# Side-chain changes in a nanobody designed against a bacterial EFTu-like domain

The starting design was a 125-residue nanobody (VHH) that sat across strands and loops of its target, a bacterial translation elongation factor EFTu-like domain-containing protein. All structures and binding outcomes here were computed, not measured.

Target sequence: MAERPVGTVTHYFGKPQVGIVALSGRVATGDTLRFLGHGADFRQTVKSMQLDHVGIDTASTGTEVGIRVNKRVREGTTVYRVTAGSQGWFGKLKALFLSE

Starting design: EVQLLESGGGEVQPGGSLRLSCAASGFTFSRSSMSWYRQAPGKQREWVSTIFKSGETVYAESVKGRFTISRDNAKNTLYLQMSSLRAEDTAVYYCAKREIRDDDDDDVPNFSQYWGQGTLVTVKP

A model of the two together, with the target as the first chain:
Amino acid sequence: MAERPVGTVTHYFGKPQVGIVALSGRVATGDTLRFLGHGADFRQTVKSMQLDHVGIDTASTGTEVGIRVNKRVREGTTVYRVTAGSQGWFGKLKALFLSE
Amino acid sequence: EVQLLESGGGEVQPGGSLRLSCAASGFTFSRSSMSWYRQAPGKQREWVSTIFKSGETVYAESVKGRFTISRDNAKNTLYLQMSSLRAEDTAVYYCAKREIRDDDDDDVPNFSQYWGQGTLVTVKP
Repeated sequence: MAERPVGTVTHYFGKPQVGIVALSGRVATGDTLRFLGHGADFRQTVKSMQLDHVGIDTASTGTEVGIRVNKRVREGTTVYRVTAGSQGWFGKLKALFLSE
Repeated sequence: EVQLLESGGGEVQPGGSLRLSCAASGFTFSRSSMSWYRQAPGKQREWVSTIFKSGETVYAESVKGRFTISRDNAKNTLYLQMSSLRAEDTAVYYCAKREIRDDDDDDVPNFSQYWGQGTLVTVKP
């Protein structure tokens, strides 16, 4: 699988479970992200993102965005976009064949 | 009341170095995370680096190993040391401060930012 850095967590709001991420790459709803460092190592699908209290489907660099996260993240946690490079990509192809 | 003033931009040759400064006032500098962003002509503004109040630093992949963010809390000044400069580093560089508020019952987080006026860095061909 391929992991490309796309941002860094700069703050975390615990009650709504939102990580504030300074993006260095593009992220979209439905992408799989890996949060790594400062006690975090987990992957999740982006289910929602927000900018200035408005839900958004895509975001790129230029400002910080809020991303709902399943687990606590901390300042300095690195955010990677995980792509279907090897194992994930082959797994999707196998699933398509089985659905025939 | 928050004021951020960048300086130190200019023209440099490829492979050269520059140090940017950001003079800050109107807030408690030592308790704030500080960031650098940049915007090349015709491009979207992009995050460059952040230094947290703890002193920990983080960088965009495109500048790791070439740029160093630092701060002097006694002088209320943020720095960006740039080295091994390339043409793609040409941009207006901005100092930024995010206001972090205690949001006890906020269903939608508030994370407004303050920006400086910017300083131009040009890497000559």

Numbering is sequential along each chain. In the binder's framework, Y37 and Q44 through W47 lined the target's S60–T63 loop. In CDR2, F52 lay against target T10, E75 and G76, and V58 against target T8. In CDR3, R98 paired with target E64, P109 rested on target F13, P16 and V18, and F111 covered a patch around target I20. Each candidate was compared with its parent, the best design up to that point.

## F111N

F111N appeared to impair predicted binding. The CDR3 phenylalanine had covered target I20, E64, V65 and G66, whereas the small, polar asparagine reached only I20. Binder R45 also lost its backbone hydrogen bond with target G62. Reduced nonpolar coverage was a likely cause, and F111 was retained.

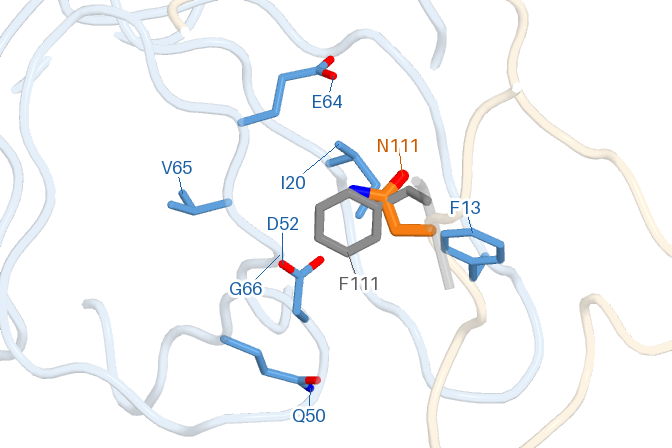
F111N, with the old side chain in gray, the new one in orange, and target residues including I20, E64, V65 and G66 in blue. Dashes in these pictures mark polar contacts in a single prediction; the text goes by what most predictions agree on, which may be fewer bonds.

## R98N + D103Y

The predicted effect of R98N + D103Y was a large decrease in binding. In CDR3, R98 had formed a salt bridge with target E64 and a hydrogen bond to the backbone of target T10, while D103 had no stable partner. The candidate could not be placed reliably and was dropped. Losing arginine's charge and reach was the likelier cause, though the changes were not separated.

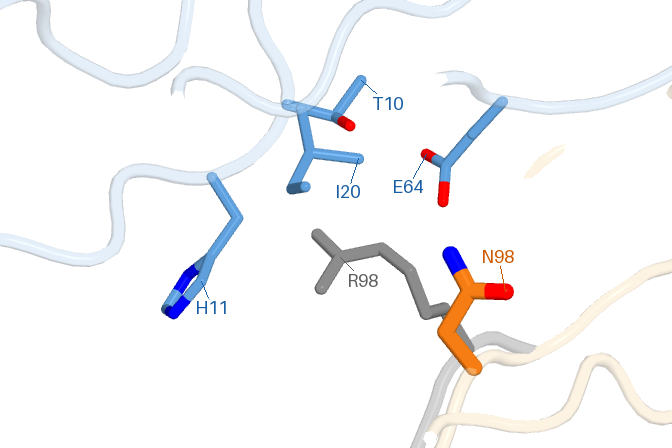
R98N, laid onto the parent's pose, beside target T10, H11, I20 and E64.

## F52V

Our model suggested that F52V greatly hindered recognition of the target. The CDR2 ring had lain against target T10, E75 and G76, and with valine no dependable binding orientation emerged. A short, branched side chain probably could not span that surface. The parent was kept.

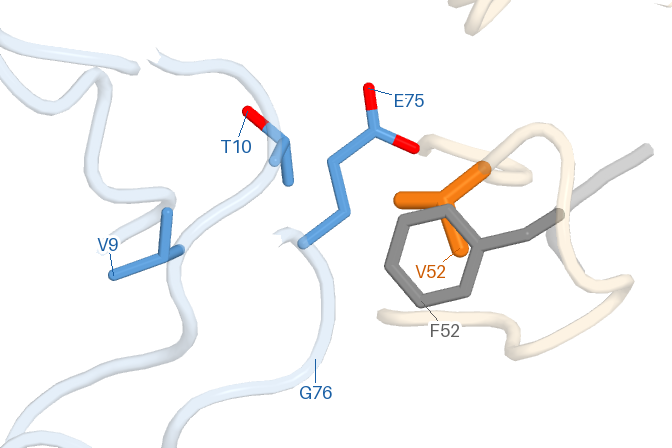
F52V beside target V9, T10, E75 and G76.

## V58Y + D103T

Within the binder, V58Y + D103T sharply decreased predicted affinity. V58 in CDR2 had rested on target T8, while D103 in CDR3 made no lasting contact. Tyrosine may have been too bulky for the site, but the candidate's placement was too uncertain to show this. Neither change was kept.

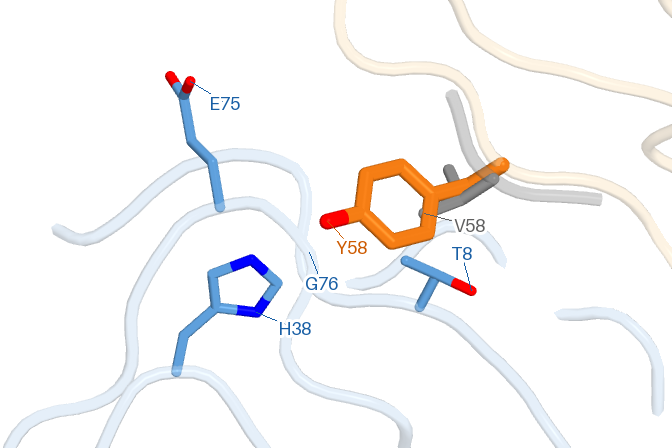
V58Y near target T8, H38, E75 and G76.

## F111W

F111W appeared to improve modelled binding. Tryptophan preserved the packing against target I20, V65 and G66 and extended to F13 and Q50, although it no longer lay against E64. Binder V108 also lost contact with target H53. The larger ring plausibly covered this partly nonpolar strand surface more fully, and the candidate became the parent.

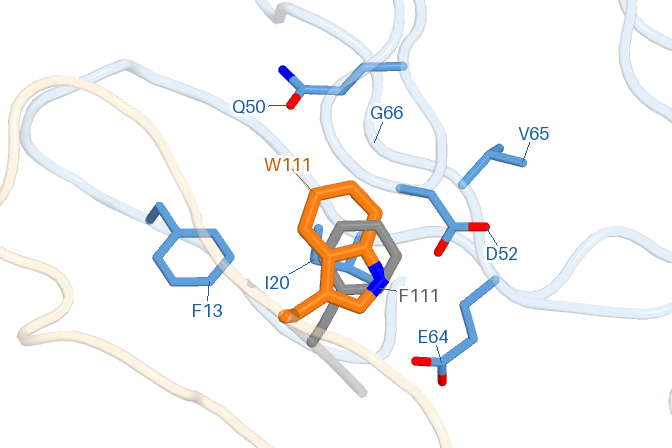
F111W among target F13, I20, Q50, E64, V65 and G66.

## K53R + W111L

For K53R + W111L, the computed result was a large loss of binding. The new CDR2 arginine only grazed target E75. Leucine in CDR3 met target I20, L51 and G66 but gave up Q50 and V65, and binder R45, W47 and R98 lost hydrogen bonds to the target. Removal of the ring was the more plausible cause, and the pair was discarded.

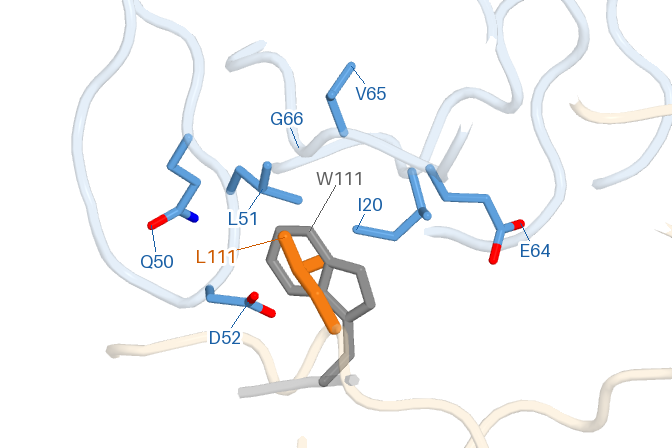
W111L among target I20, Q50, L51, V65 and G66.

## V58L

The model indicated that V58L strongly hindered recognition. Leucine kept the CDR2 contact with target T8 and also reached target G76, which binder F52 ceased to touch. Binder E46 and W47 lost interactions with target T61. The longer side chain seemed to disturb its neighbors' fit, so valine stayed.

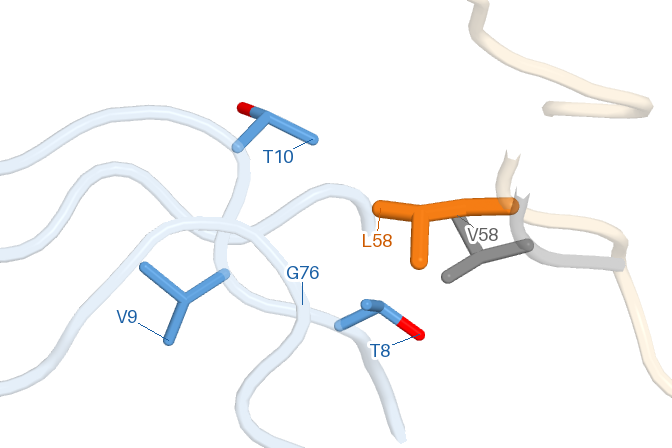
V58L beside target T8, V9, T10 and G76.

## N110D + Q113H

Within CDR3, N110D + Q113H increased predicted affinity. Aspartate packed against and hydrogen-bonded to target H53, as asparagine had in the parent, and histidine took over glutamine's contact with target E64. Nearby, binder W111 gained a hydrogen bond to the backbone of target E64 and lost contact with target F13.

Each change paired a carboxylate with a histidine, which may have improved the polar fit, but neither could be credited alone. Both were carried forward.

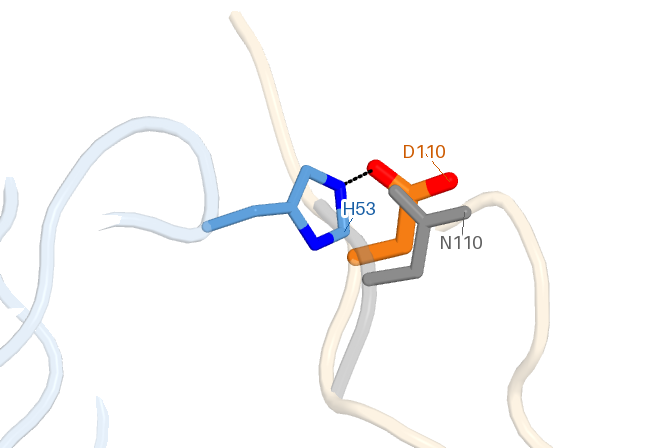
N110D beside target H53.

## S33T

S33T appeared to strengthen predicted binding. Threonine kept the hydroxyl at this CDR1 position and added a methyl group, yet, like serine, it only brushed target E75. The contacts did not explain the gain. The candidate became the parent.

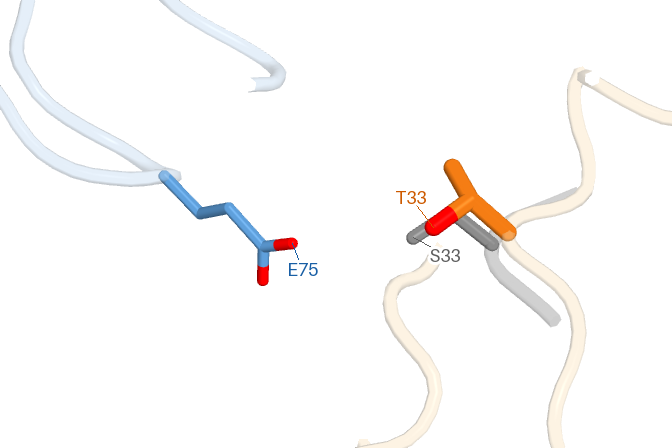
S33T near target E75.

## I100L

The computed effect of I100L on binding was negligible. The CDR3 isoleucine had touched target H11 and F13, and leucine kept only H11, while binder D107 gained a salt bridge with target K15. These similarly sized aliphatic residues seemed interchangeable here, and the parent stood.

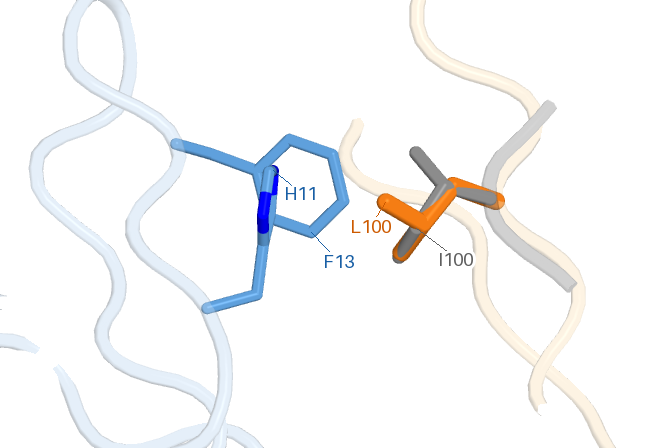
I100L beside target H11 and F13.

## D104S

Our model suggested that D104S left recognition about the same. Neither aspartate nor serine at this CDR3 position held a consistent contact with the target, so the charge probably contributed little. The change was not adopted.

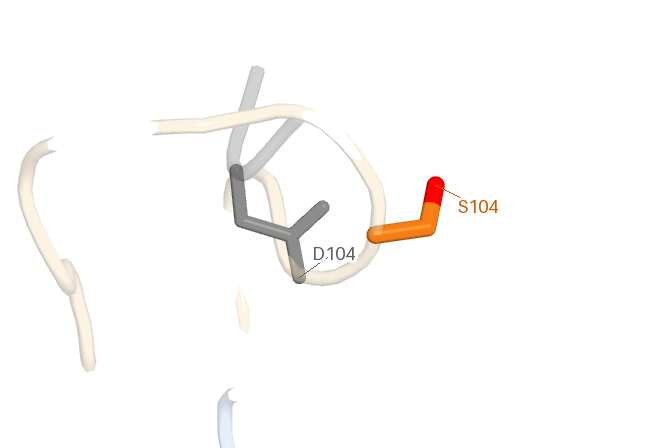
D104S, with the parent laid onto the new pose and no target residue close enough to be drawn.

## R98K + W111L

Together, R98K + W111L greatly lowered the binder's expected affinity. In CDR3, R98 had linked target T10 and E64, while W111 had covered target I20, Q50 and E64 through G66. No reliable complex was obtained. Lysine kept the charge but lacked arginine's spread of hydrogen-bond donors, and leucine lacked the broad ring, so either could have contributed. The parent was kept.

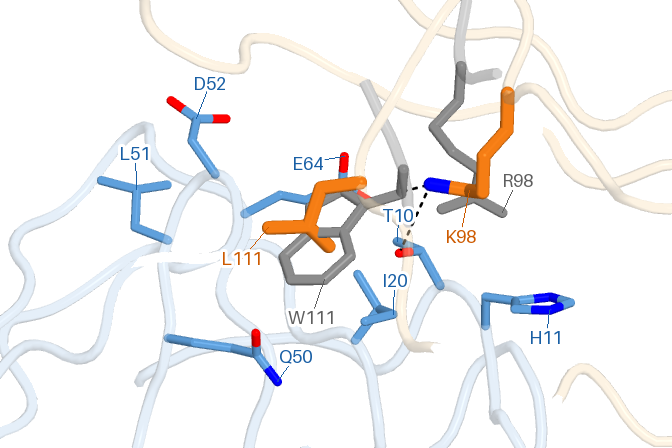
R98K + W111L with target residues including T10, H11, I20, Q50 and E64.

## D106S

D106S appeared to have little effect on predicted binding. Both aspartate and serine merely skirted target K15 and P16, suggesting that this CDR3 acid gained little from the nearby lysine. D106 was retained.

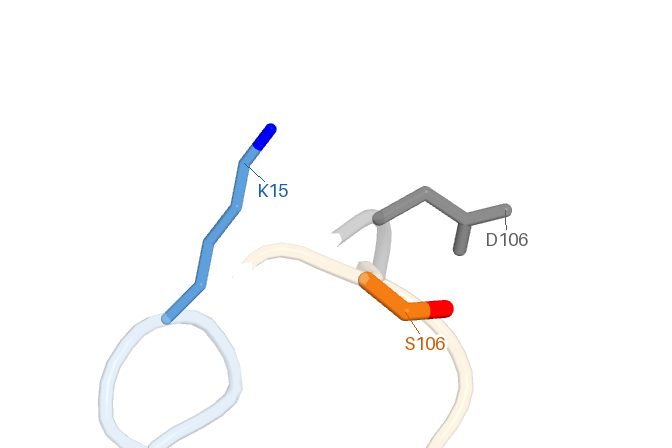
D106S near target K15.

## T33N + V58I

The prediction for T33N + V58I was a large decrease in binding. Asparagine in CDR1 turned a marginal contact with target E75 into a hydrogen bond, and isoleucine in CDR2 stayed against target T8. The framework contacts rearranged: binder Y37 left target G62 and T63 for E64, binder Q44 lost its bond to target S60, and binder E46 and W47 engaged target G62. Extra bulk at position 58 would fit the V58L result, but T33N could not be excluded. Both were dropped.

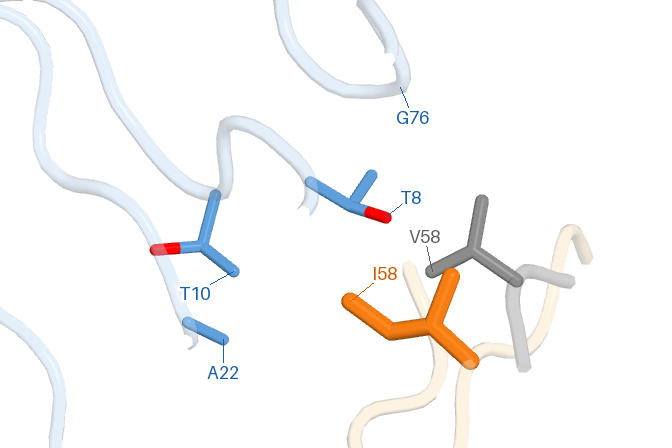
V58I among target T8, T10, A22 and G76.

## D107F

In the model, D107F did not appreciably affect recognition. The CDR3 aspartate had lain at the fringe of target K15 and P16, and phenylalanine settled against K15. Added packing on this loop seemed to bring no net benefit, and the parent remained.

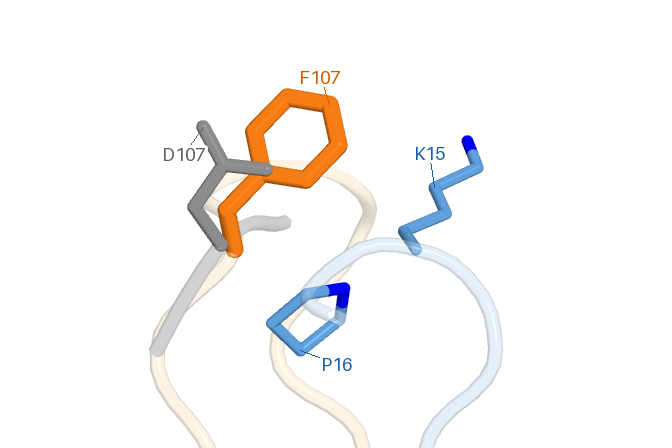
D107F beside target K15 and P16.

## R98Y

Within CDR3, R98Y markedly decreased predicted affinity. Tyrosine hydrogen-bonded to target T10 and E64 and packed against H11 and I20, but the neutral ring could not preserve the salt bridge. The binder shifted, with T33 engaging target E75 while Y37 and Q44 lost contacts along the target's S60–T63 loop. Arginine therefore seemed to help set the binding orientation, and it was kept.

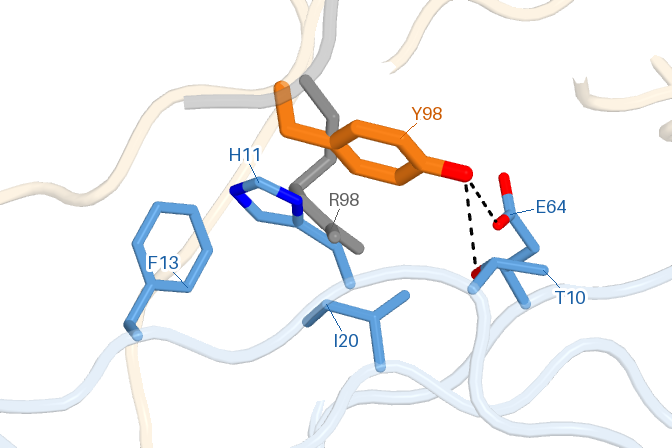
R98Y, with the parent laid onto the new pose, among target T10, H11, F13, I20 and E64.

## W111L

W111L alone appeared to impair modelled binding severely. Leucine still touched target I20 and E64 but lost Q50, V65, G66 and the hydrogen bond to the E64 backbone. Binder H113 also switched its hydrogen bond from target T63 to E64. Hydrophobicity without a broad ring was apparently insufficient, and this change could have accounted for both earlier losses that included it. Tryptophan was retained.

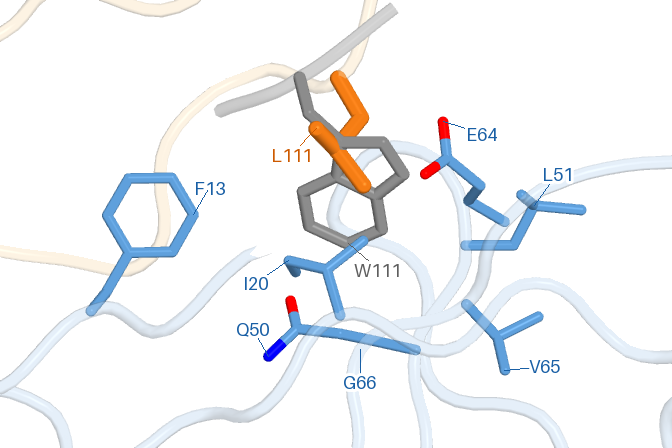
W111L with target residues including I20, Q50, E64, V65 and G66.

## S33T + N110D + F111W + Q113H

The best design overall carried these four changes. Its predicted binding was far better than that of the starting design, and its interface was modelled with confidence.

Final design: EVQLLESGGGEVQPGGSLRLSCAASGFTFSRSTMSWYRQAPGKQREWVSTIFKSGETVYAESVKGRFTISRDNAKNTLYLQMSSLRAEDTAVYYCAKREIRDDDDDDVPDWSHYWGQGTLVTVKP

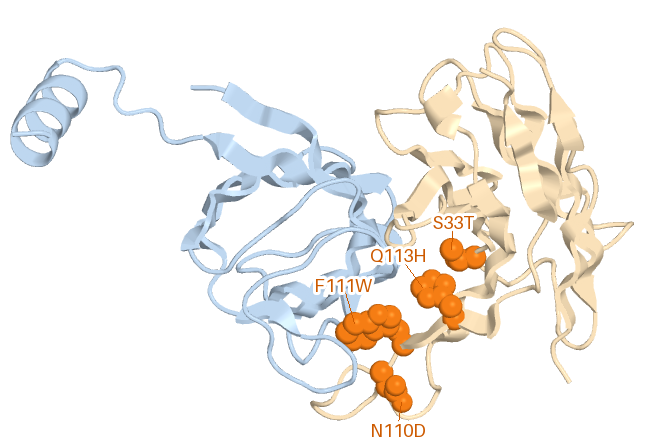
The whole final complex, with the target in pale blue, the binder in pale orange and the side chains that differ from the start as orange spheres.

## What the target wanted from a binder

The predictions favored a broad aromatic side chain at binder position 111, preferably tryptophan, over target I20, Q50 and E64 through G66. They also favored arginine at 98, linking target T10 and E64, phenylalanine at 52, against target T10, E75 and G76, and a compact valine at 58, against target T8. Around this core, binder D110 and H113 were preferred as a pair, facing target H53 and E64, and threonine was preferred to serine at 33 for no evident structural reason.

The predictions argued against shrinking the binder's rings at 52 or 111, replacing R98, or enlarging V58. Several weaker candidates also lost framework contacts with the target's S60–T63 loop, which suggested that preserving this fit mattered more than adding a contact elsewhere. The changes tried at binder positions 100, 104, 106 and 107 were tolerated but offered no clear predicted gain.